# Designing a minibinder against an HPt domain protein

The target is an HPt (histidine phosphotransfer) domain-containing protein from Paracoccaceae, and the sequence used here may be just one domain of it. Its binding site lies on helices and combines many acidic side chains with a small nonpolar patch.

Target sequence: MNVMQHSDIIARKIAEIRPRFLAELSVRLDRFDVLRDQIDTVADPGPLLDELMQGAHRNSGLAATLGFHELGQLSHRAELAIRDHRATARPRPTSDLLDLIDDLLGEMALILQD

Starting binder, 64 residues: MEETERERRAKSLLEYIEYLIEKGGSGSSDRNKLERLFKRAFRLAENNPELSRYAYELYIRYLS

Here is the predicted structure of the unmutated complex.
């Protein structure tokens, strides 16, 4: 029988997507750690925050589908919080925003070590 | 997040932190990363006294 069942097709698709998502997440976390460290030292962290926002958006795309619900939630919250911060005239993120970014980075690290 | 899942994540994260401390030895370049991981671990462990004690003891060991 050459015909695959629908459940087999779905499971095969997820099995193909998951390793790629995790590989991309690993590269993104390395970049996020660099950006986060630079935020503490640069005069204008805005472009660094923009890059973090873009990466957080990418986390959200498949997180829920792959069962990474906390990652998806933190990524979405961080994306919106950065967007809102960037709409103000303030160059420095608040401690609350940095804490949220740090929580996101911690969750990414946890997923990659599990 | 349910309490059981929160505790599981806290334990997994603390075990990972302990591995990083042991692997890094002296001169680890990942100090800022470890501080961020400790921050999340303390938050995840905050309602579990045993995990909070583990986090605290690990952090004191890391600082020494």
């Amino acid at each position: 029988m050459n015909v695959m069942q629908h459940s087999d097709i779905i499971a095969r698709k997820i099995a193909e997507i998951r390793p790629r998502f995790l590989a991309e997440l690993s590269v993104r976390l390395d970049r996020f750690d660099v950006l986060r460290d630079q935020i503490d030292t640069v005069a204008d962290p805005g472009p660094l925050l923009d890059e973090l926002m873009q990466g957080a958006h990418r986390n959200s795309g498949l997180a829920a589908t792959l069962g990474f619900h906390e990652l998806g939630q933190l990524s979405h919250r961080a994306e919106l919080a950065i967007r809102d911060h960037r709409a103000t005239a303030r160059p420095r993120p608040t401690s609350d925003l940095l804490d949220l970014i740090d929580d996101l980075l911690g969750e990414m690290a946890l997923i990659l070590q599990d | 997040m349910e309490e059981t899942e929160r505790e599981r994540r806290a334990k997994s994260l603390l075990e990972y932190i302990e591995y990083l401390i042991e692997k890094g030895g002296s001169g680890s370049s990942d100090r800022n990363k470890l501080e961020r991981l400790f921050k999340r671990a303390f938050r995840l462990a905050e309602n579990n006294p045993e995990l909070s004690r583990y986090a605290y003891e690990l952090y004191i060991r890391y600082l020494s």

From the binder's second helix, R36 forms salt bridges with target D33 and D37, K39 with target D99 and D102, R40 with target E70 and E107, and R43 with target D103. From its first helix, R9 pairs with target E107 and Y16 rests against target Q113. Both chains have an R36; unless stated otherwise, it means the binder's.

All structures and effects on binding here are computed, not measured, and may be mistaken.

## 1. Y16Q/R43T

Y16Q/R43T is predicted to destabilize the complex greatly. The changes remove a first-helix ring that lies against target Q113 and a second-helix charge that pairs with target D103, and the variant cannot be placed reliably. Either loss could be responsible.

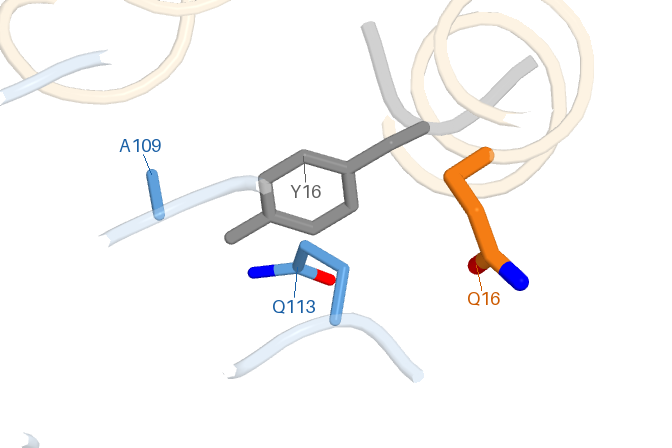
Y16Q near target A109 and Q113, with the old side chain gray, the new one orange and target residues blue. Dashes in these pictures mark polar contacts in a single prediction; the text counts only contacts that most of the models share.

## 2. K33L

A large reduction in affinity is expected from K33L. This second-helix lysine only grazes target D33, yet with leucine no dependable binding arrangement emerges. Its positive charge may matter more near this acidic surface than such light contact suggests.

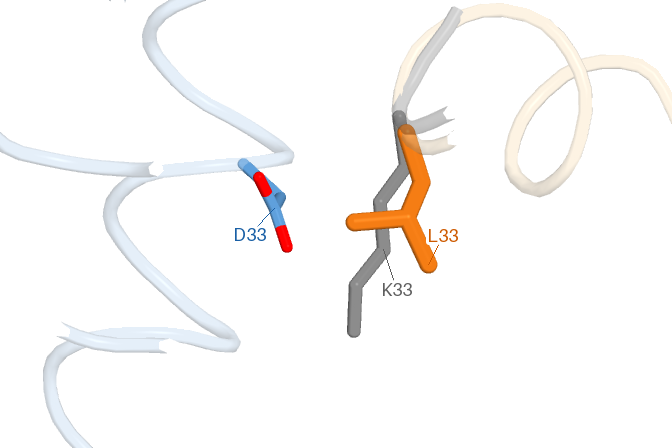
K33L beside target D33, with the variant overlaid on the earlier pose.

## 3. N32R

N32R is expected to reduce affinity. The second-helix asparagine packs against target D37 and hydrogen-bonds to it, while the arginine variant's placement is uncertain. Although arginine complements an acid in charge, the short amide probably fits this spot better.

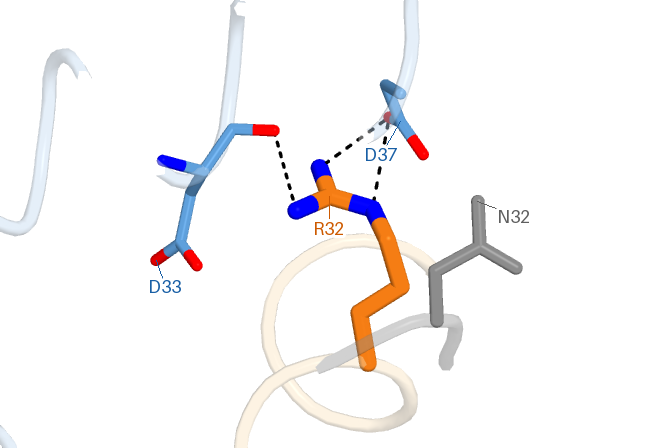
N32R with target D33 and D37.

## 4. L37Y/R40Q

Together, L37Y/R40Q are predicted to destabilize the complex severely. On the second helix, L37 brushes target G106 and A109, while R40 bridges to target E70 and E107. The variant has no trustworthy bound model, so added bulk and lost charge both remain possible causes.

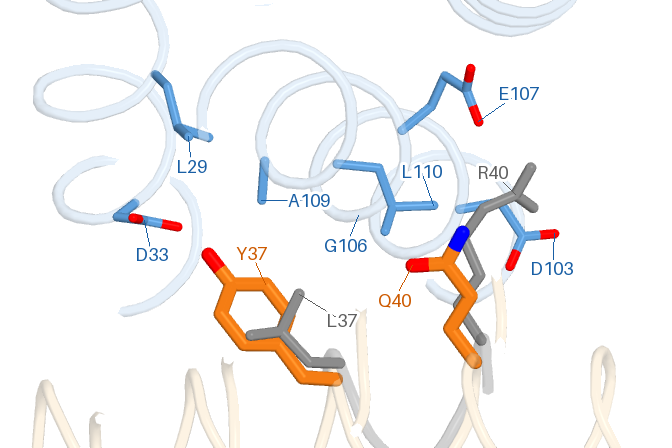
L37Y/R40Q among target residues including D103, G106, E107 and A109.

## 5. M1R

With M1R, predicted affinity stays about the same. The methionine, in the binder's opening loop, leans on target E70, whereas arginine finds no lasting partner. Binder S12 gains a hydrogen bond to target Q113, perhaps compensating, and the change is not kept.

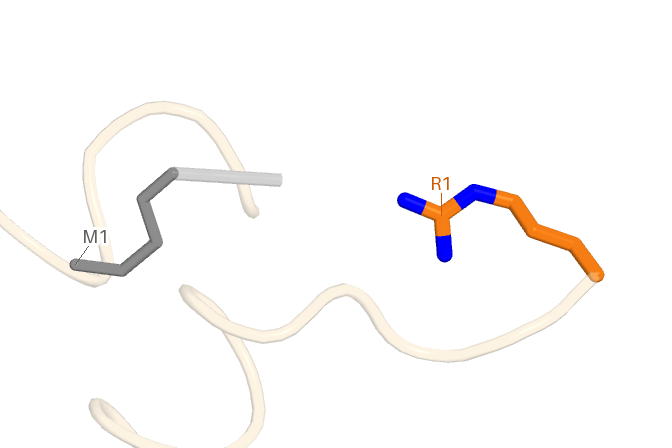
M1R, with the old binder overlaid on the new pose and no target residue close enough to draw.

## 6. R36L/L37H

R36L/L37H is predicted to destabilize the complex. Besides its bridges to target D33 and D37, binder R36 packs against the target's R36, D102 and L105. Leucine cannot form those bridges, but the histidine may also contribute, and the variant's contacts are unresolved.

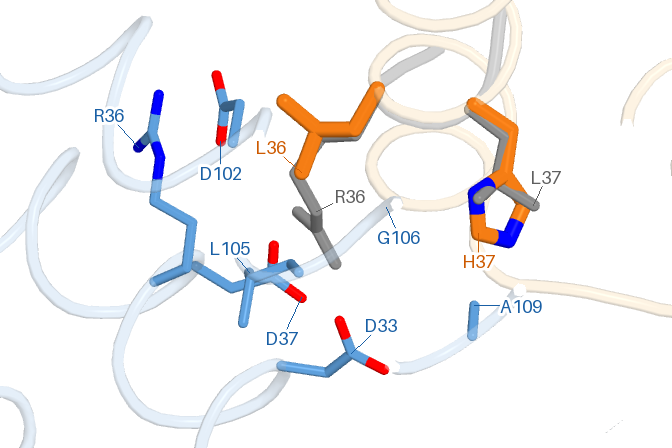
R36L/L37H overlaid on the earlier pose, near target residues including D33, D37, G106 and A109.

## 7. L37N

On its own, L37N is expected to reduce affinity. Leucine's faint contact with target G106 and A109 hardly explains why the variant lacks a reliable position. Perhaps a polar amide suits this nonpolar spot poorly, or disturbs the binder's own packing.

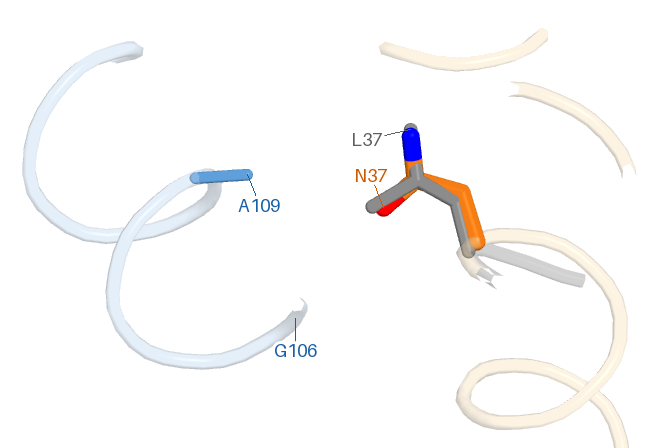
L37N beside target G106 and A109.

## 8. S12D

S12D leaves the predicted stability of the complex essentially unchanged. The first-helix serine skims target L110 and D114, and aspartate skims only L110. Little seems to be gained or lost, so serine stays.

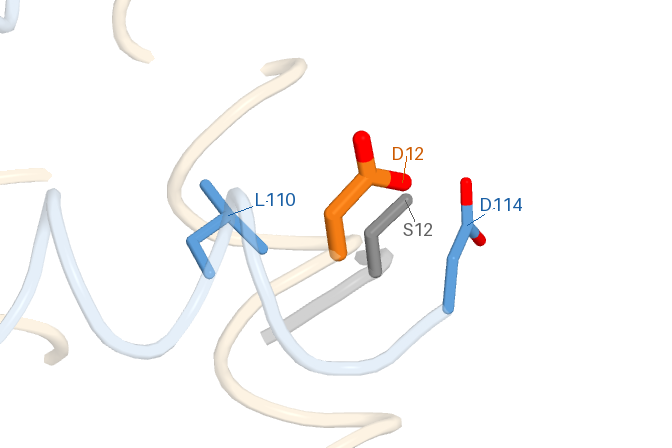
S12D with target L110 and D114.

## 9. K39S/R40E

K39S/R40E is expected to reduce affinity sharply. The original second-helix pair forms salt bridges with target D99, D102, E70 and E107, and the variant yields no convincing complex. Removing both positive charges and adding a negative one plausibly turns attraction into repulsion, though the two effects cannot be separated.

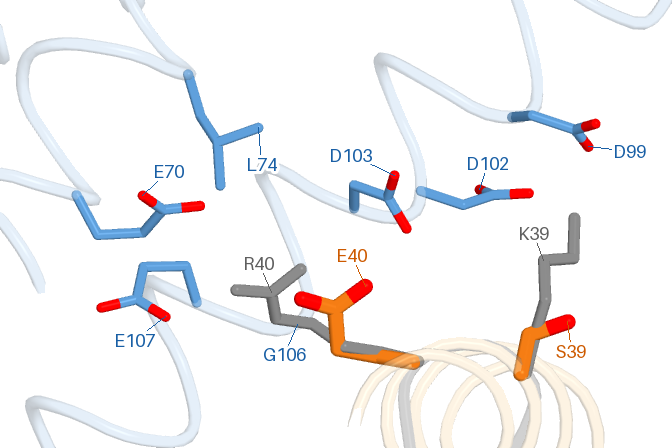
K39S/R40E overlaid on the earlier pose, with target residues including E70, D99, D102 and E107.

## 10. R8N

No appreciable shift in affinity is expected from R8N. Neither side chain keeps steady contact with the target from this first-helix position, which suggests that a positive charge's value depends on where it sits. The change is not carried forward.

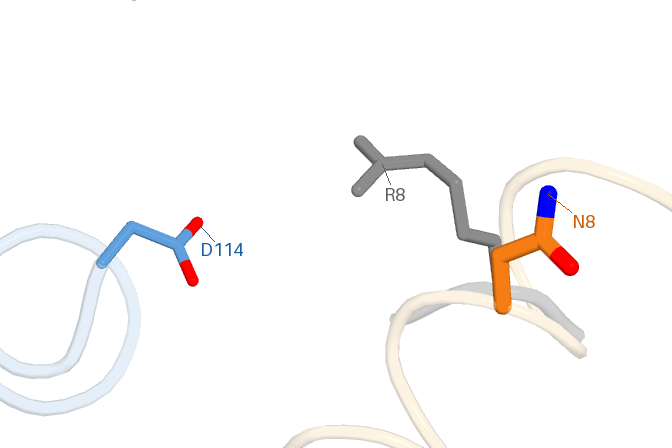
R8N with target D114.

## 11. L37Q

L37Q is predicted to destabilize the complex. Glutamine is longer than asparagine, but replacing the leucine near target G106 and A109 again leaves the binding mode uncertain. Both amides point to a preference for a nonpolar side chain here.

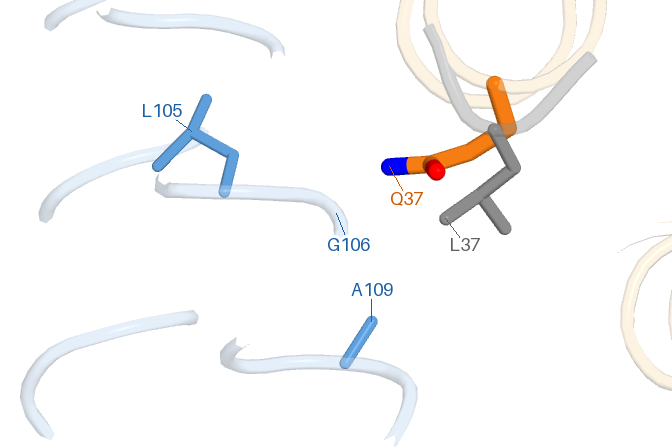
L37Q near target L105, G106 and A109.

## 12. R9K/K33M

Reduced affinity is expected for R9K/K33M. Binder R9 pairs with target E107 and lies against L110, while binder K33 lightly touches target D33; their replacements cannot be located with confidence. Lysine's shorter reach at position 9, the missing charge at 33, or both could be responsible.

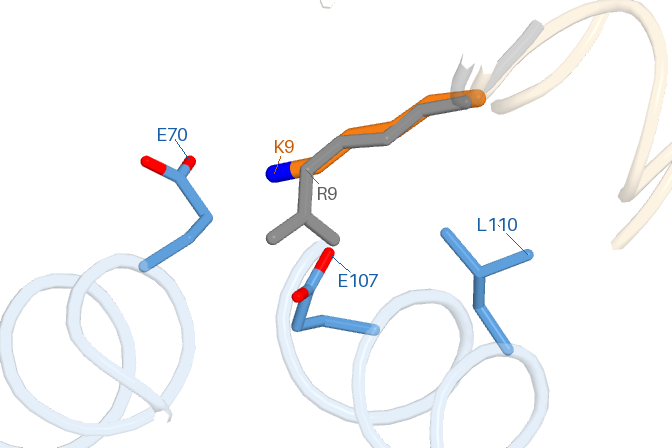
R9K with target E70, E107 and L110.

## 13. S29F

S29F is predicted to stabilize the complex, and the variant replaces the starting binder as the best design so far. Neither residue at this loop position holds a steady target contact. Elsewhere, binder S12 gains a hydrogen bond to target Q113, binder M1 leaves target E70, and binder D30 comes near the like-charged target D37. These shifts do not clearly explain the gain; an altered loop shape is one possibility.

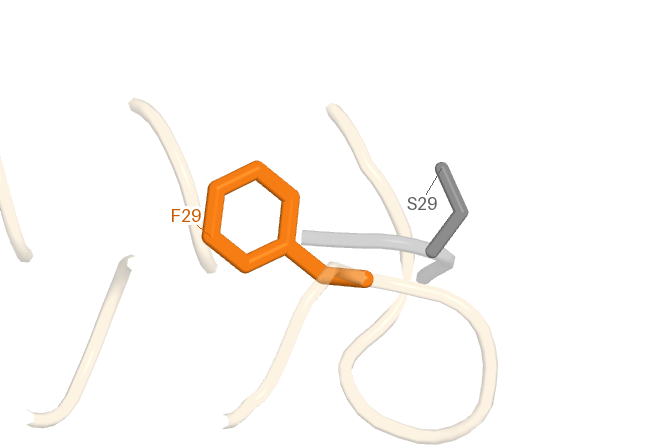
S29F, with no target residue close enough to draw.

## 14. Y16L

Added to the S29F design, Y16L is expected to reduce affinity. Leucine keeps tyrosine's contact with target Q113 and adds A109. However, binder S12 loses its hydrogen bond to target Q113, R36 its packing against target L105, and R40 its bridge to target E70. The larger aromatic side chain may help seat the binder, and it is retained.

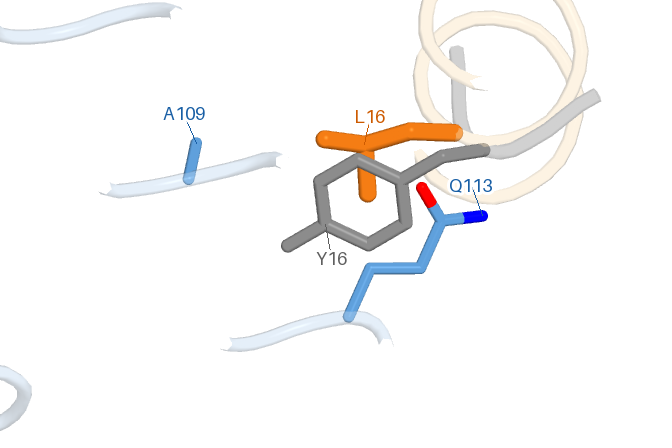
Y16L beside target A109 and Q113.

## 15. R40T/L44Y

R40T/L44Y is predicted to stabilize the complex greatly, and both second-helix changes join S29F in the best design so far. Binder R40, by now bridging to target E70, D103 and E107, gives way to a threonine that merely grazes target D102 and D103. At position 44, a leucine scarcely reaching target L110 becomes a tyrosine that packs against target D103 and hydrogen-bonds to it.

The first helix gains packing too: R9 on target E70, S12 on target L110 and L13 on target G106. Meanwhile S12 loses its hydrogen bond to target Q113, and R36 its packing against target D102 and L105. A smaller residue at 40 may let the first helix settle closer while tyrosine holds the second, but neither change can be credited alone.

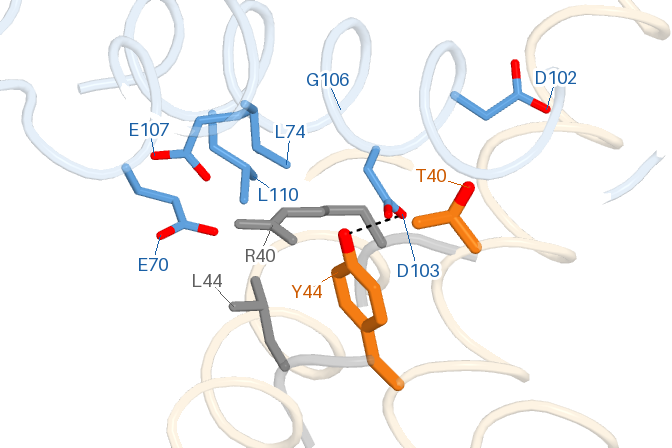
R40T/L44Y among target residues including E70, D102, D103, E107 and L110.

## 16. R9N

R9N is expected to reduce affinity markedly. Arginine packs against target E70 and pairs with E107, whereas the short, neutral asparagine only brushes target L110. With R40 gone, the binder probably relies on R9 to engage these glutamates, and the change is discarded.

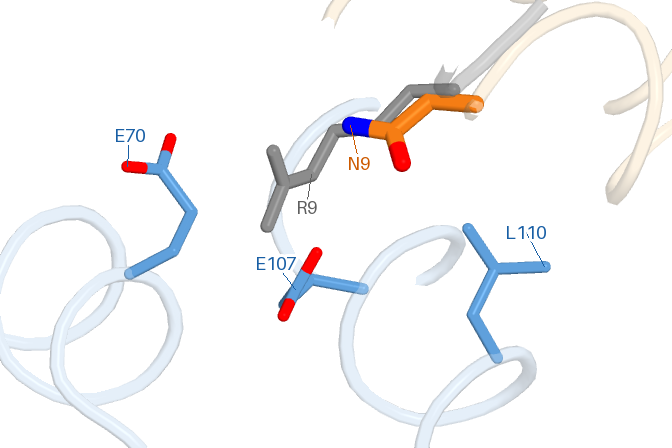
R9N with target E70, E107 and L110.

## 17. R36A/R43F

Strong destabilization of the complex is predicted for R36A/R43F. Binder R36 bridges to target D33 and D37 despite the nearby target R36, while binder R43 bridges to target D99 and D103 and hydrogen-bonds to the D99 backbone. Without them no reliable complex emerges, plausibly because neither replacement can pair with an acid, though their separate shares are unknown.

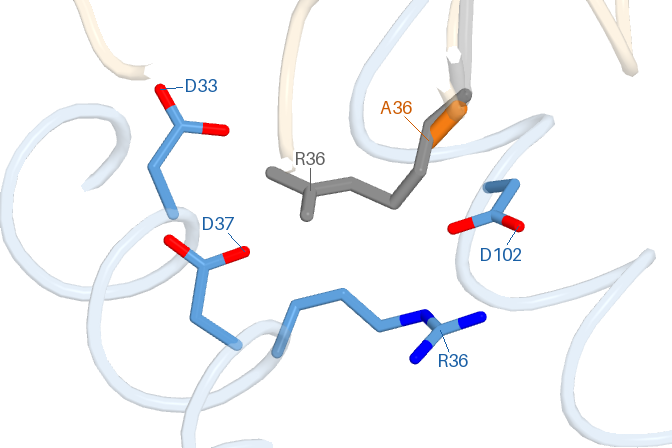
R36A overlaid on the earlier pose, with target D33, R36, D37 and D102.

## What this target wants from a binder

The best design overall comes from step 15 and carries S29F/R40T/L44Y. It is expected to bind far more strongly than the starting binder, and its interface is modelled with confidence.

Final sequence: MEETERERRAKSLLEYIEYLIEKGGSGSFDRNKLERLFKTAFRYAENNPELSRYAYELYIRYLS

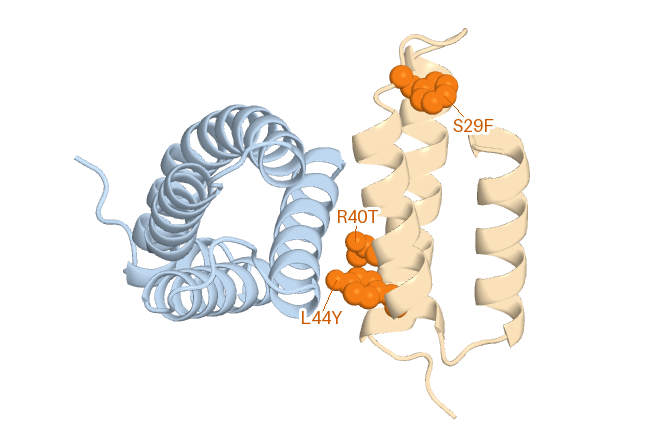
The final complex, with the target pale blue, the binder pale orange and the side chains changed by S29F/R40T/L44Y as orange spheres.

The predictions favor long, positive binder side chains facing the target's acids: R9 at E107, K33 at D33, R36 at D33 and D37, K39 at D99, and R43 at D99 and D103. Single changes support R9 and K33, while the evidence for the others comes from paired changes and contacts.

They also favor first-helix packing, with S12 and L13 against the target's G106 and L110 patch, Y16 against target A109 and Q113, and Y19 against target Q113. On the second helix, a small T40 combined with an aromatic, hydrogen-bonding Y44 is preferred even at the cost of salt bridges. Phenylalanine at loop position 29 helps for reasons that remain unclear.

The predictions argue against removing the charge at binder position 9 or 33, putting a polar amide at 37, exchanging Y16 for leucine, or replacing N32 with arginine. Even on this acidic surface, positive charge appears to help only where it is well placed.